# Side-chain changes in a minibinder against an HNH nuclease domain-containing protein

A surface that mixes hydrocarbon with charge poses a double problem: a binder must cover the nonpolar side chains without leaving charged groups stripped of water and unpaired. The site studied here, on an HNH nuclease domain-containing protein from Gammaproteobacteria, was such a surface, formed largely by a helix and a loop near the N-terminus.

Target sequence: MHFPGRLQSIVLHESNKPQLGEEIEVITKARIGQSLFRKNLHIYWEGCSVTGCLLFSVLKASHIKPWKDSNPKEKVDPNNGLLLSPNLDSLFDGGFISFDSRGAILISPLLSNEDLNSLNINNNMKLKKIPPEIASYLKYHHENIYQGKL

Starting sequence of the 91-residue minibinder: HPNIPPEVMEIIDEFAAALVESILSGDFRKFGALRGGIKAEGTPEEIAAARERFEQALQERLARLPDADPEEDAEFVSEIMKAVDRFLASQ

Predicted starting complex, target first:
Amino acid sequence: MHFPGRLQSIVLHESNKPQLGEEIEVITKARIGQSLFRKNLHIYWEGCSVTGCLLFSVLKASHIKPWKDSNPKEKVDPNNGLLLSPNLDSLFDGGFISFDSRGAILISPLLSNEDLNSLNINNNMKLKKIPPEIASYLKYHHENIYQGKL
Amino acid sequence: HPNIPPEVMEIIDEFAAALVESILSGDFRKFGALRGGIKAEGTPEEIAAARERFEQALQERLARLPDADPEEDAEFVSEIMKAVDRFLASQ
């Protein structure tokens, strides 16, 4: 559509310089990769990876190896993700919980018994599934993110 | 708030729609067809109004997606608008 006068203001122009469209495309493709990652986690875990909660609208797609530490392949790898309730997601991201190679919960000694009760977490919790492919990601989280010391 | 002519509003809305549709479908062909004809022309006030309308259109359309995530969407919009601002500064 041709718009005469002053208000062709957001119409991109072909030029010899890098184009806005190229930057937007890169940003949008990364966002599409995250959408596919989330969709694949919902299919695989069929609810919260720990509690089995099926209220998908509140569940968070959580990277096991943090996004900022992941290479492009790891960022979109469904094996690098858990589907977690909001409290578990925040605790996992903050390193207050992790999981061992058998999927059993690890709880940071920084959490008091009052914290555990308030957050409704306990030592009997575990991942519902332990695909072999998540082992290296869990090891990374345990070694680099989990706060195992006072 | 400056009046944006209906034709410009339609272009802004079409561009935002194509971008968000690419997210939903994983297919860039419709967005790619639109991006080649964009110019930044007008007074500073007109450009600022168009910029603001585009940001609003993105936010509104992202919020309607089935799997909307406000924090992720806010970060996406922020990155898009940084690219827009770099483009406008280079004109």

All structures were predicted, and each outcome came from comparing computed interfaces, with nothing measured experimentally.

Initially, binder helices 1, 2 and 4 lay against the target helix bearing Leu20, Ile24, Ile27, Thr28 and Arg31, while the binder loop after helix 2 ran alongside the target's N-terminal loop. Each trial altered the best design so far, termed the template.

## Trial 1: E72D

Predicted binding after E72D was essentially unchanged. In binder helix 4, Glu72 had rested against target Arg31, whereas the shorter Asp72 formed a salt bridge with target Arg38. The binder shifted, and its Ile11 reached target Leu7. The exchange of arginine partners brought no evident benefit, and the template was retained.

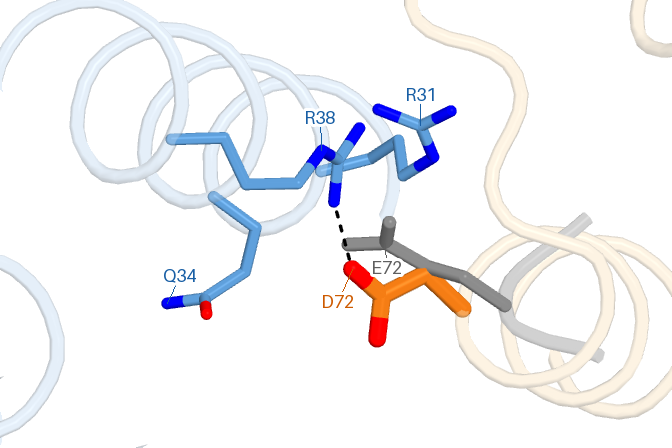
E72D with target Arg31, Gln34 and Arg38, showing the old side chain in gray, the new one in orange and target residues in blue. Each close-up shows one of several predicted models, with close polar atoms joined by dashes; the text counts only contacts that most of the models share.

## Trial 2: K39N, D73H and I80F

The computed outcome of K39N, D73H and I80F was a loss of binding. Binder loop residue Lys39 had contacted target His13; in helix 4, Asp73 had paired with target Arg31 and Ile80 had covered target Ile24 and Ile27. The variant could not be placed reliably. Loss of the acid or crowding by phenylalanine could have contributed, but the effects were not separable.

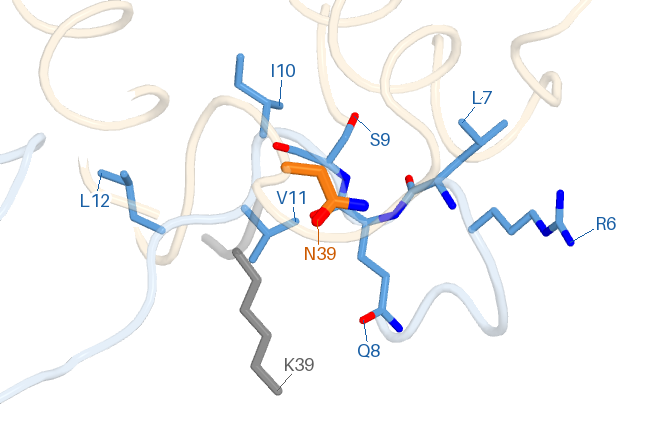
K39N near target Arg6 through Leu12, with the variant superposed on the template's pose.

## Trial 3: L88T

The modelled effect of L88T on binding was neutral. Neither leucine nor threonine at this helix 4 position touched the target consistently. As the binder moved, its Asp67 gained a hydrogen bond to target Ser35 and its Glu72 left target Arg31. The change was not adopted.

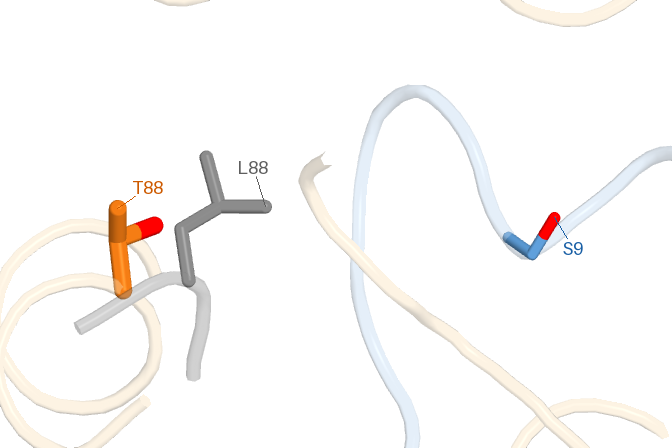
L88T near target Ser9.

## Trial 4: E10R, G26I and A83L

The variant with E10R, G26I and A83L underperformed the template in predicted binding. Position 10 in helix 1 had no stable contact before or after, and loop position 26 lost its glancing contact with target Ile32. In helix 4, Leu83 extended alanine's contact with target Glu23 to Ile24 and Ile27. However, the binder shifted, separating its Leu19 from target Ile24, its Ile23 from Arg31 and its Phe28 from Glu25. Added bulk may have disturbed more packing than it supplied.

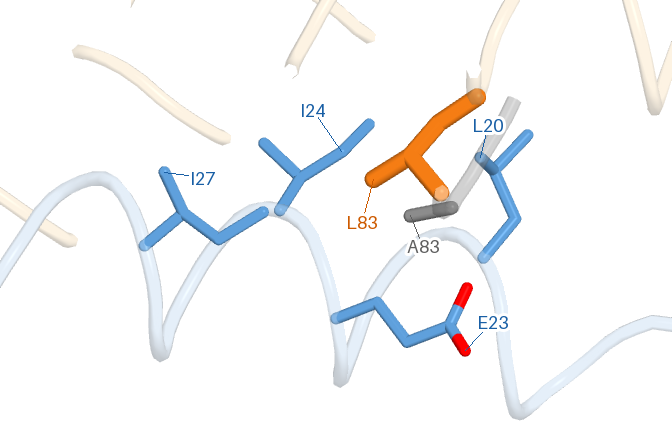
A83L with target Leu20, Glu23, Ile24 and Ile27.

## Trial 5: G42L

The G42L variant was predicted to engage the target far less strongly than the template did. Gly42, in the binder loop before helix 3, had only grazed target Arg6, and no dependable complex was obtained with leucine. So slight a contact did not explain the loss; the loop may have needed glycine's small size or backbone freedom.

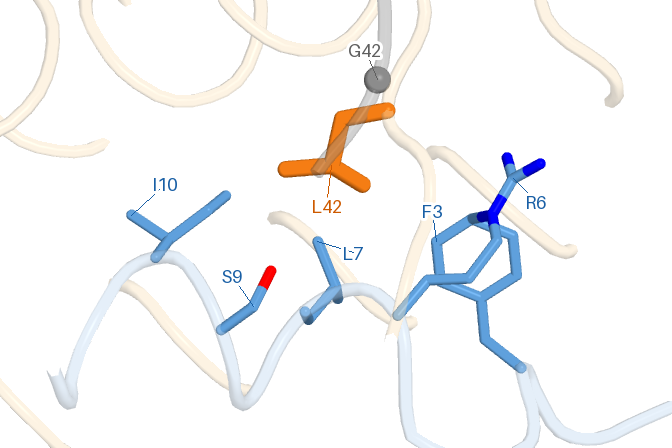
G42L with target Phe3, Arg6, Leu7, Ser9 and Ile10.

## Trial 6: A40G

Predicted binding after A40G stayed about the same. Binder loop residue Ala40 had brushed target Gln8, while glycine made no lasting contact and the binder moved. The methyl group appeared to contribute little, and the template was kept.

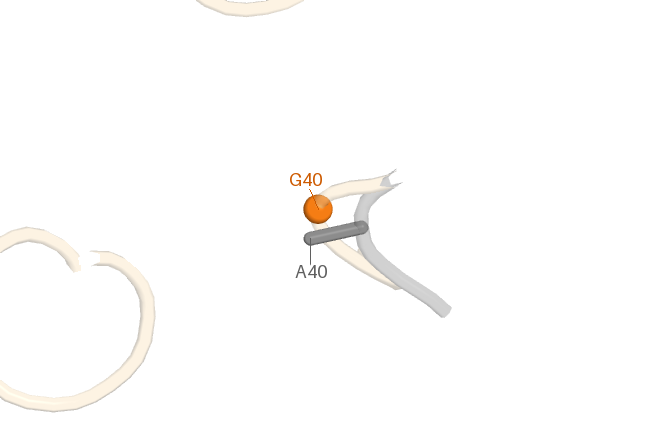
A40G with the old binder superposed on the new pose and no target residue close enough to draw.

## Trial 7: P5D, E7W and R35M

The computed outcome of P5D, E7W and R35M was no real change in binding. Binder loop residue Pro5 had lain against target Phe3 and Leu7, but aspartate merely skimmed Phe3. Trp7 in helix 1 kept the Phe3 contact and added target Arg6. Met35 in helix 2 gave up arginine's salt bridge to target Glu25, stayed against Gly21 and reached Leu20. In the shifted complex, binder Ile11 met target Leu7, while binder Ile23 and Glu72 left Arg31. Gains and losses may have cancelled, and nothing was carried forward.

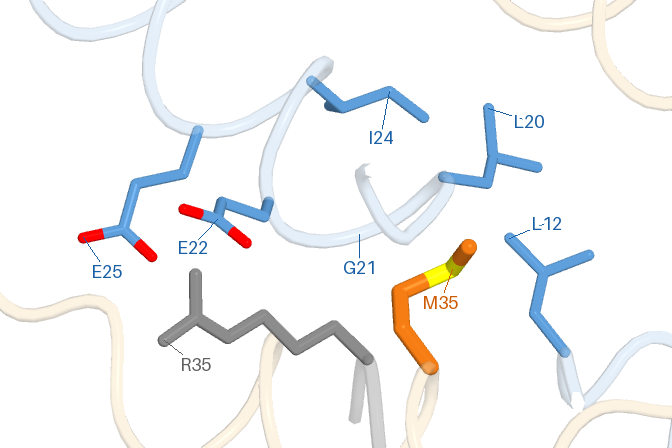
R35M with target Leu12, Leu20, Gly21, Glu22, Ile24 and Glu25.

## Trial 8: E41M, A50L and F76M

The modelled effect of E41M, A50L and F76M on binding was strongly negative. Binder loop residue Glu41 had loosely bordered target Arg6 through Ser9, and Ala50 in helix 3 had lacked a regular partner. Phe76 in helix 4 had spanned target Ile27, Thr28 and Arg31. The variant's placement was uncertain. Replacing a broad ring with a flexible chain was a plausible cause, although it was not isolated.

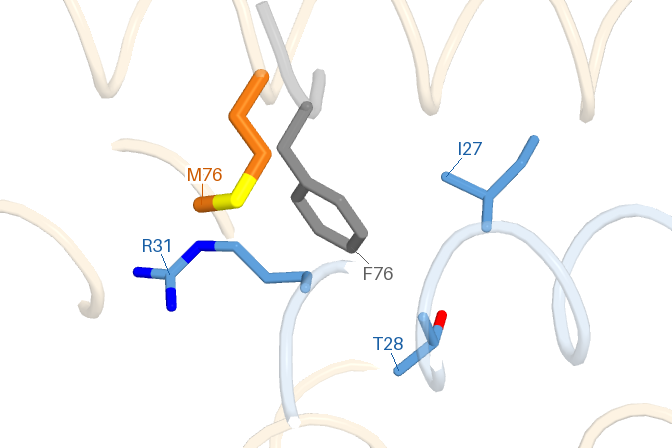
F76M with target Ile27, Thr28 and Arg31, with the variant superposed on the template's pose.

## Trial 9: G36F, F76L and V84Q

The variant with G36F, F76L and V84Q fell far below the template in predicted binding, and yielded no trustworthy complex. It put a large ring at a binder loop glycine that had grazed target His13, removed the ring at position 76, and placed a polar amide where Val84 in helix 4 had met target Leu20. Any of these could have been unfavorable.

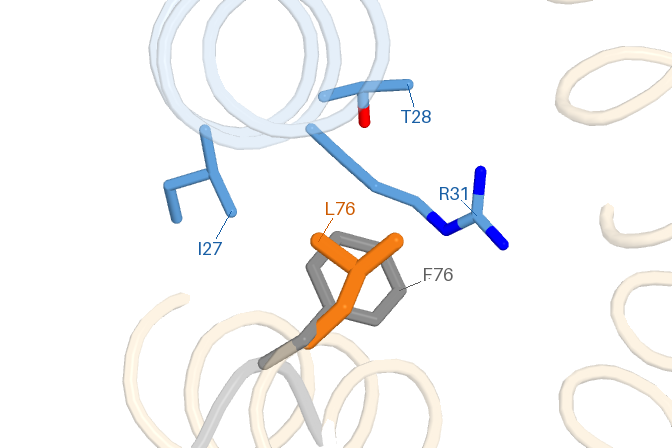
F76L with target Ile27, Thr28 and Arg31.

## Trial 10: E46D

The E46D variant was predicted to engage the target about as strongly as the template did. Glu46 in binder helix 3 had leaned on target Arg6 and Leu7, whereas the shorter aspartate had no persistent contact in the shifted complex. These contacts therefore seemed dispensable. The starting design remained the template.

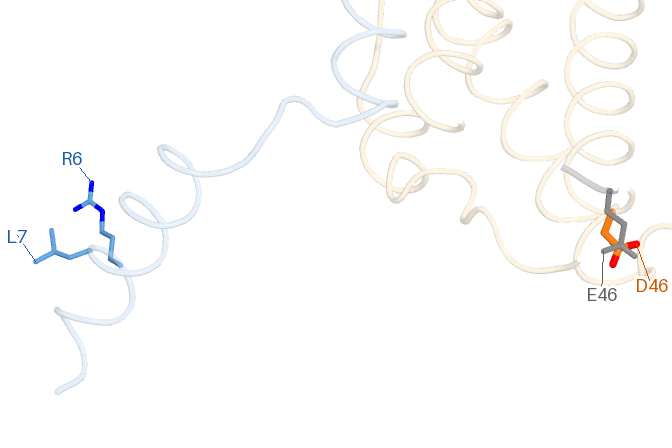
E46D with target Arg6 and Leu7.

## Trial 11: I38V, E75R and I80T

Predicted binding after I38V, E75R and I80T improved. Binder loop residue 38 moved from target Ile10 to Leu12 and formed a backbone-to-backbone hydrogen bond with His13. In helix 4, Arg75 lay against target Trp67, where glutamate had found no steady partner; arginine's flat, cationic end generally suits an aromatic ring. Thr80 retained only faint contact with target Ile24 and Ile27.

The binder also resettled: its loop residue Asp67 gained a salt bridge to target Arg31 and a hydrogen bond to Ser35, and its Glu72 reached target Gln34. No single change could be credited, and all three entered the new template.

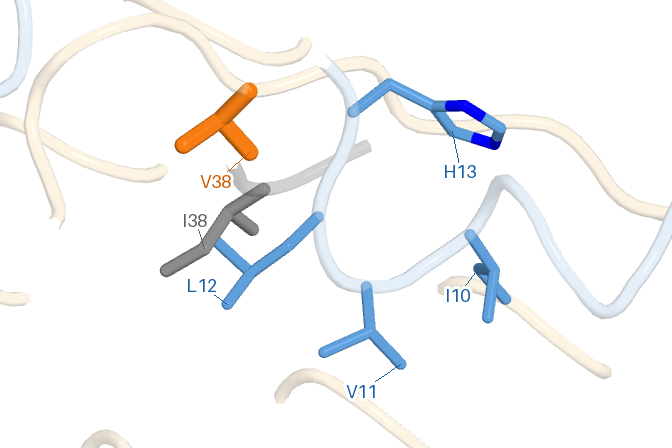
I38V with target Ile10, Val11, Leu12 and His13.

## Trial 12: F76L

The computed outcome of F76L alone was a large loss of binding. Binder Phe76 had covered target Ile27, Thr28 and Arg31, and the leucine variant could not be positioned with confidence. Together with trials 8 and 9, this suggested that hydrophobicity was insufficient and that the patch called for the ring's broad, flat surface.

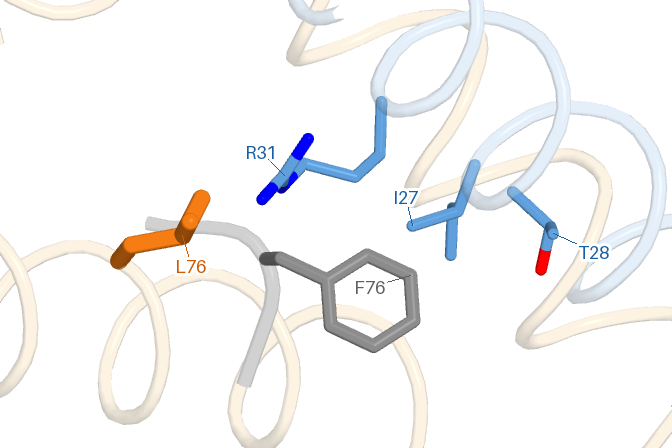
F76L with target Ile27, Thr28 and Arg31, with the variant superposed on the template's pose.

## Trial 13: I23V

The modelled effect of I23V on binding was negative. Both residues at this helix 1 position contacted target Arg31. Binder Asp69 gained contact with target Arg38, but binder Asp67 lost its salt bridge to Arg31. The larger isoleucine may have helped hold that arginine in position for pairing, and it was retained.

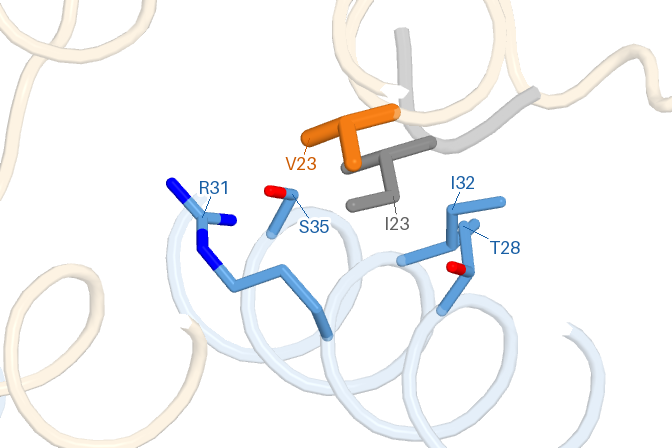
I23V with target Thr28, Arg31, Ile32 and Ser35.

## Trial 14: E72Q

The E72Q variant underperformed the template in predicted binding. In this template, binder Glu72 touched target Gln34 and formed a salt bridge with Arg38; neutral glutamine kept only the Gln34 contact. The binder shifted, and its Val38 gained a backbone hydrogen bond with target Val11, evidently without compensating. Because the two side chains are similar in size, the result pointed to the charge.

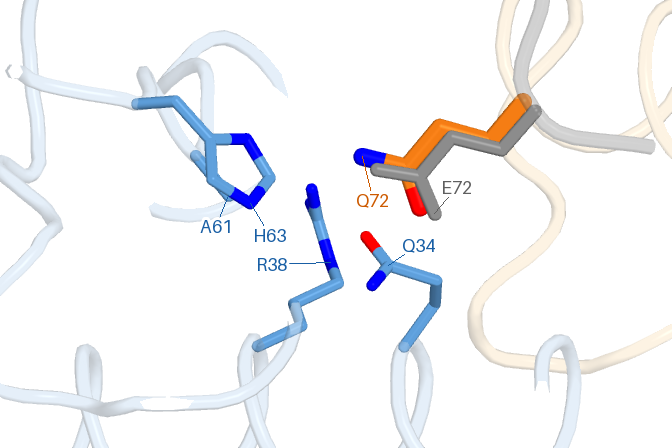
E72Q with target Gln34, Arg38, Ala61 and His63.

## Trial 15: D73I

The D73I variant was predicted to engage the target far less strongly than the template did, and no reliable arrangement emerged. Asp73 in binder helix 4 had formed a salt bridge with target Arg31, which isoleucine cannot do. A need for this acid would also fit trial 2, where histidine replaced it.

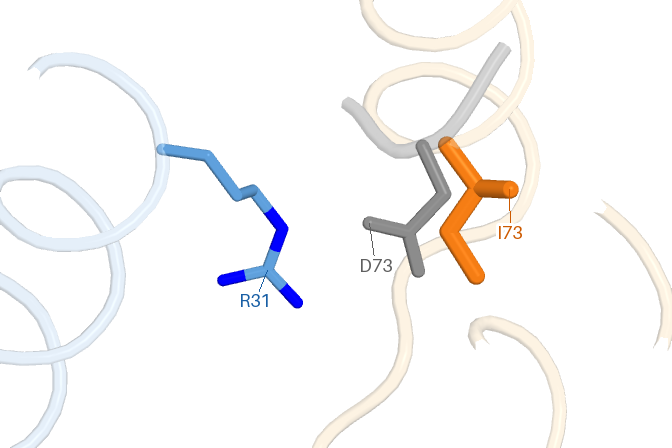
D73I with target Arg31, with the variant superposed on the template's pose.

## Trial 16: I23E, A40G and E72Q

Predicted binding after I23E, A40G and E72Q was greatly reduced, and the variant's position remained unresolved. The changes replaced the nonpolar neighbor of target Arg31 with an acid, removed a methyl group that had brushed target Ile10, and neutralized a partner of target Arg38. Individually, E72Q had cost less and A40G had been neutral on the earlier template, which cast suspicion on I23E without isolating it.

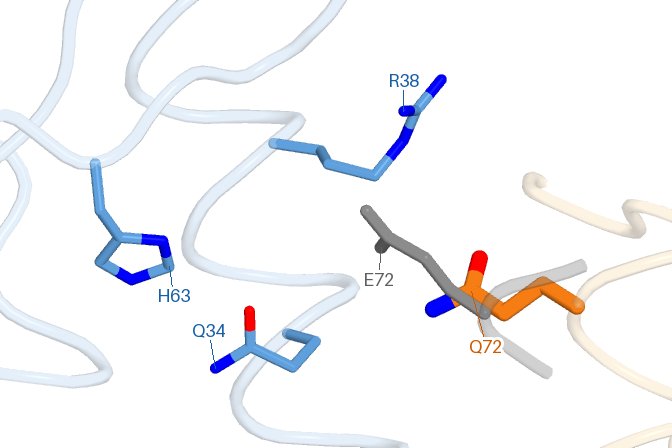
E72Q with target Gln34, Arg38 and His63.

## Trial 17: P5L, F28R and D67Y

The computed outcome of P5L, F28R and D67Y was a large loss of binding. Binder position 5 lost contact with target Phe3. In helix 2, Phe28 had rested on target Thr28; arginine instead paired with Glu25 but lay against the like-charged Lys29. Tyr67 kept a backbone hydrogen bond to target Arg38 and touched His42, yet forfeited aspartate's salt bridges to Arg31 and Arg38 and its hydrogen bond to Ser35. As the binder shifted, its Lys39 left target His13 and its Phe76 left Thr28. Lost pairing and charge repulsion may both have contributed.

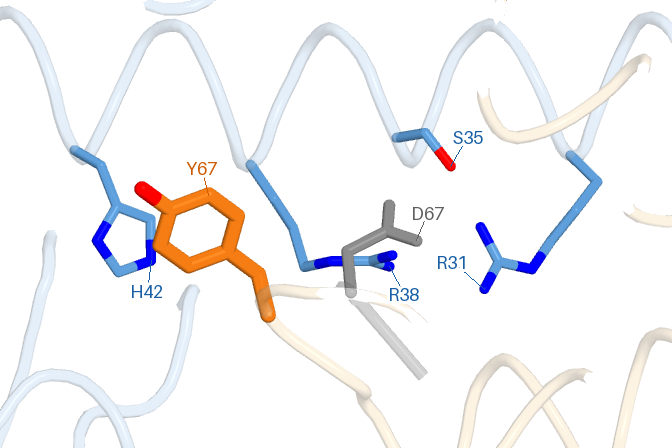
D67Y with target Arg31, Ser35, Arg38 and His42.

## Trial 18: E72D

The modelled effect of E72D on binding was positive, and the change was adopted. Binder Asp72 preserved glutamate's contact with target Gln34 and salt bridge to Arg38 while also touching Arg31. Binder Asp69 gained contact with Arg38 as well. The same change had been neutral in trial 1, so the shorter acid probably helped only in the arrangement reached in trial 11.

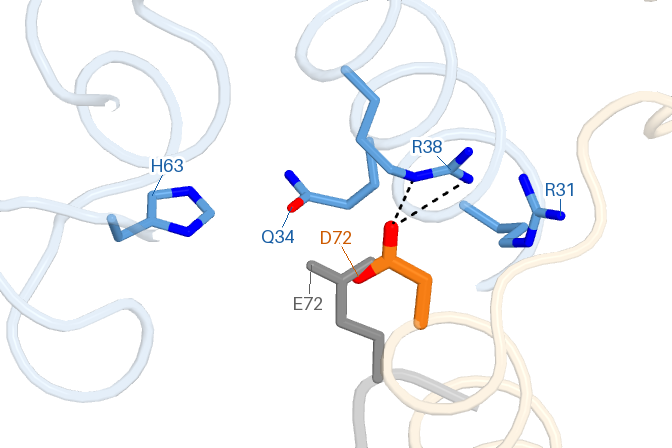
E72D with target Arg31, Gln34, Arg38 and His63.

## Resulting design and site preferences

The best design carried I38V, E72D, E75R and I80T. Its interface was modelled with confidence, and its predicted binding was far better than that of the starting design.

Final sequence: HPNIPPEVMEIIDEFAAALVESILSGDFRKFGALRGGVKAEGTPEEIAAARERFEQALQERLARLPDADPEDDARFVSETMKAVDRFLASQ

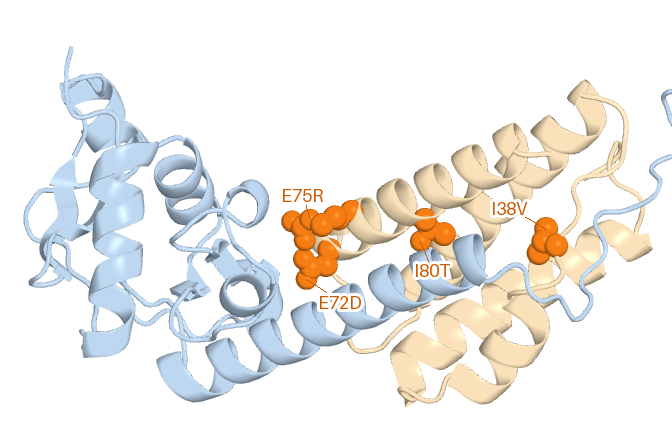
The whole final complex, with the target in pale blue, the binder in pale orange and side chains differing from the start as orange spheres.

The predictions favored acids around target Arg31 and Arg38: binder Asp67 and Asp73 paired with the former, and Asp69 and Asp72 with the latter. They also favored phenylalanine at binder position 76, across target Ile27, Thr28 and Arg31, and isoleucine at position 23, beside Arg31. Binder Leu19, Phe28, Phe31 and Phe87 extended the nonpolar cover along the target helix, and Arg86 paired with target Glu23, although none was tested alone. Arg75 against target Trp67, Val38 and Thr80 were supported only as a group.

The predictions argued against neutralizing binder positions 72 or 73, replacing the ring at 76 with an aliphatic chain, shortening Ile23 or putting a bulky residue at Gly42. Less certainly, they disfavored a positive charge beside target Lys29. Overall, they favored a closely fitted nonpolar surface on the target helix, bordered by carboxylates placed to meet its arginines.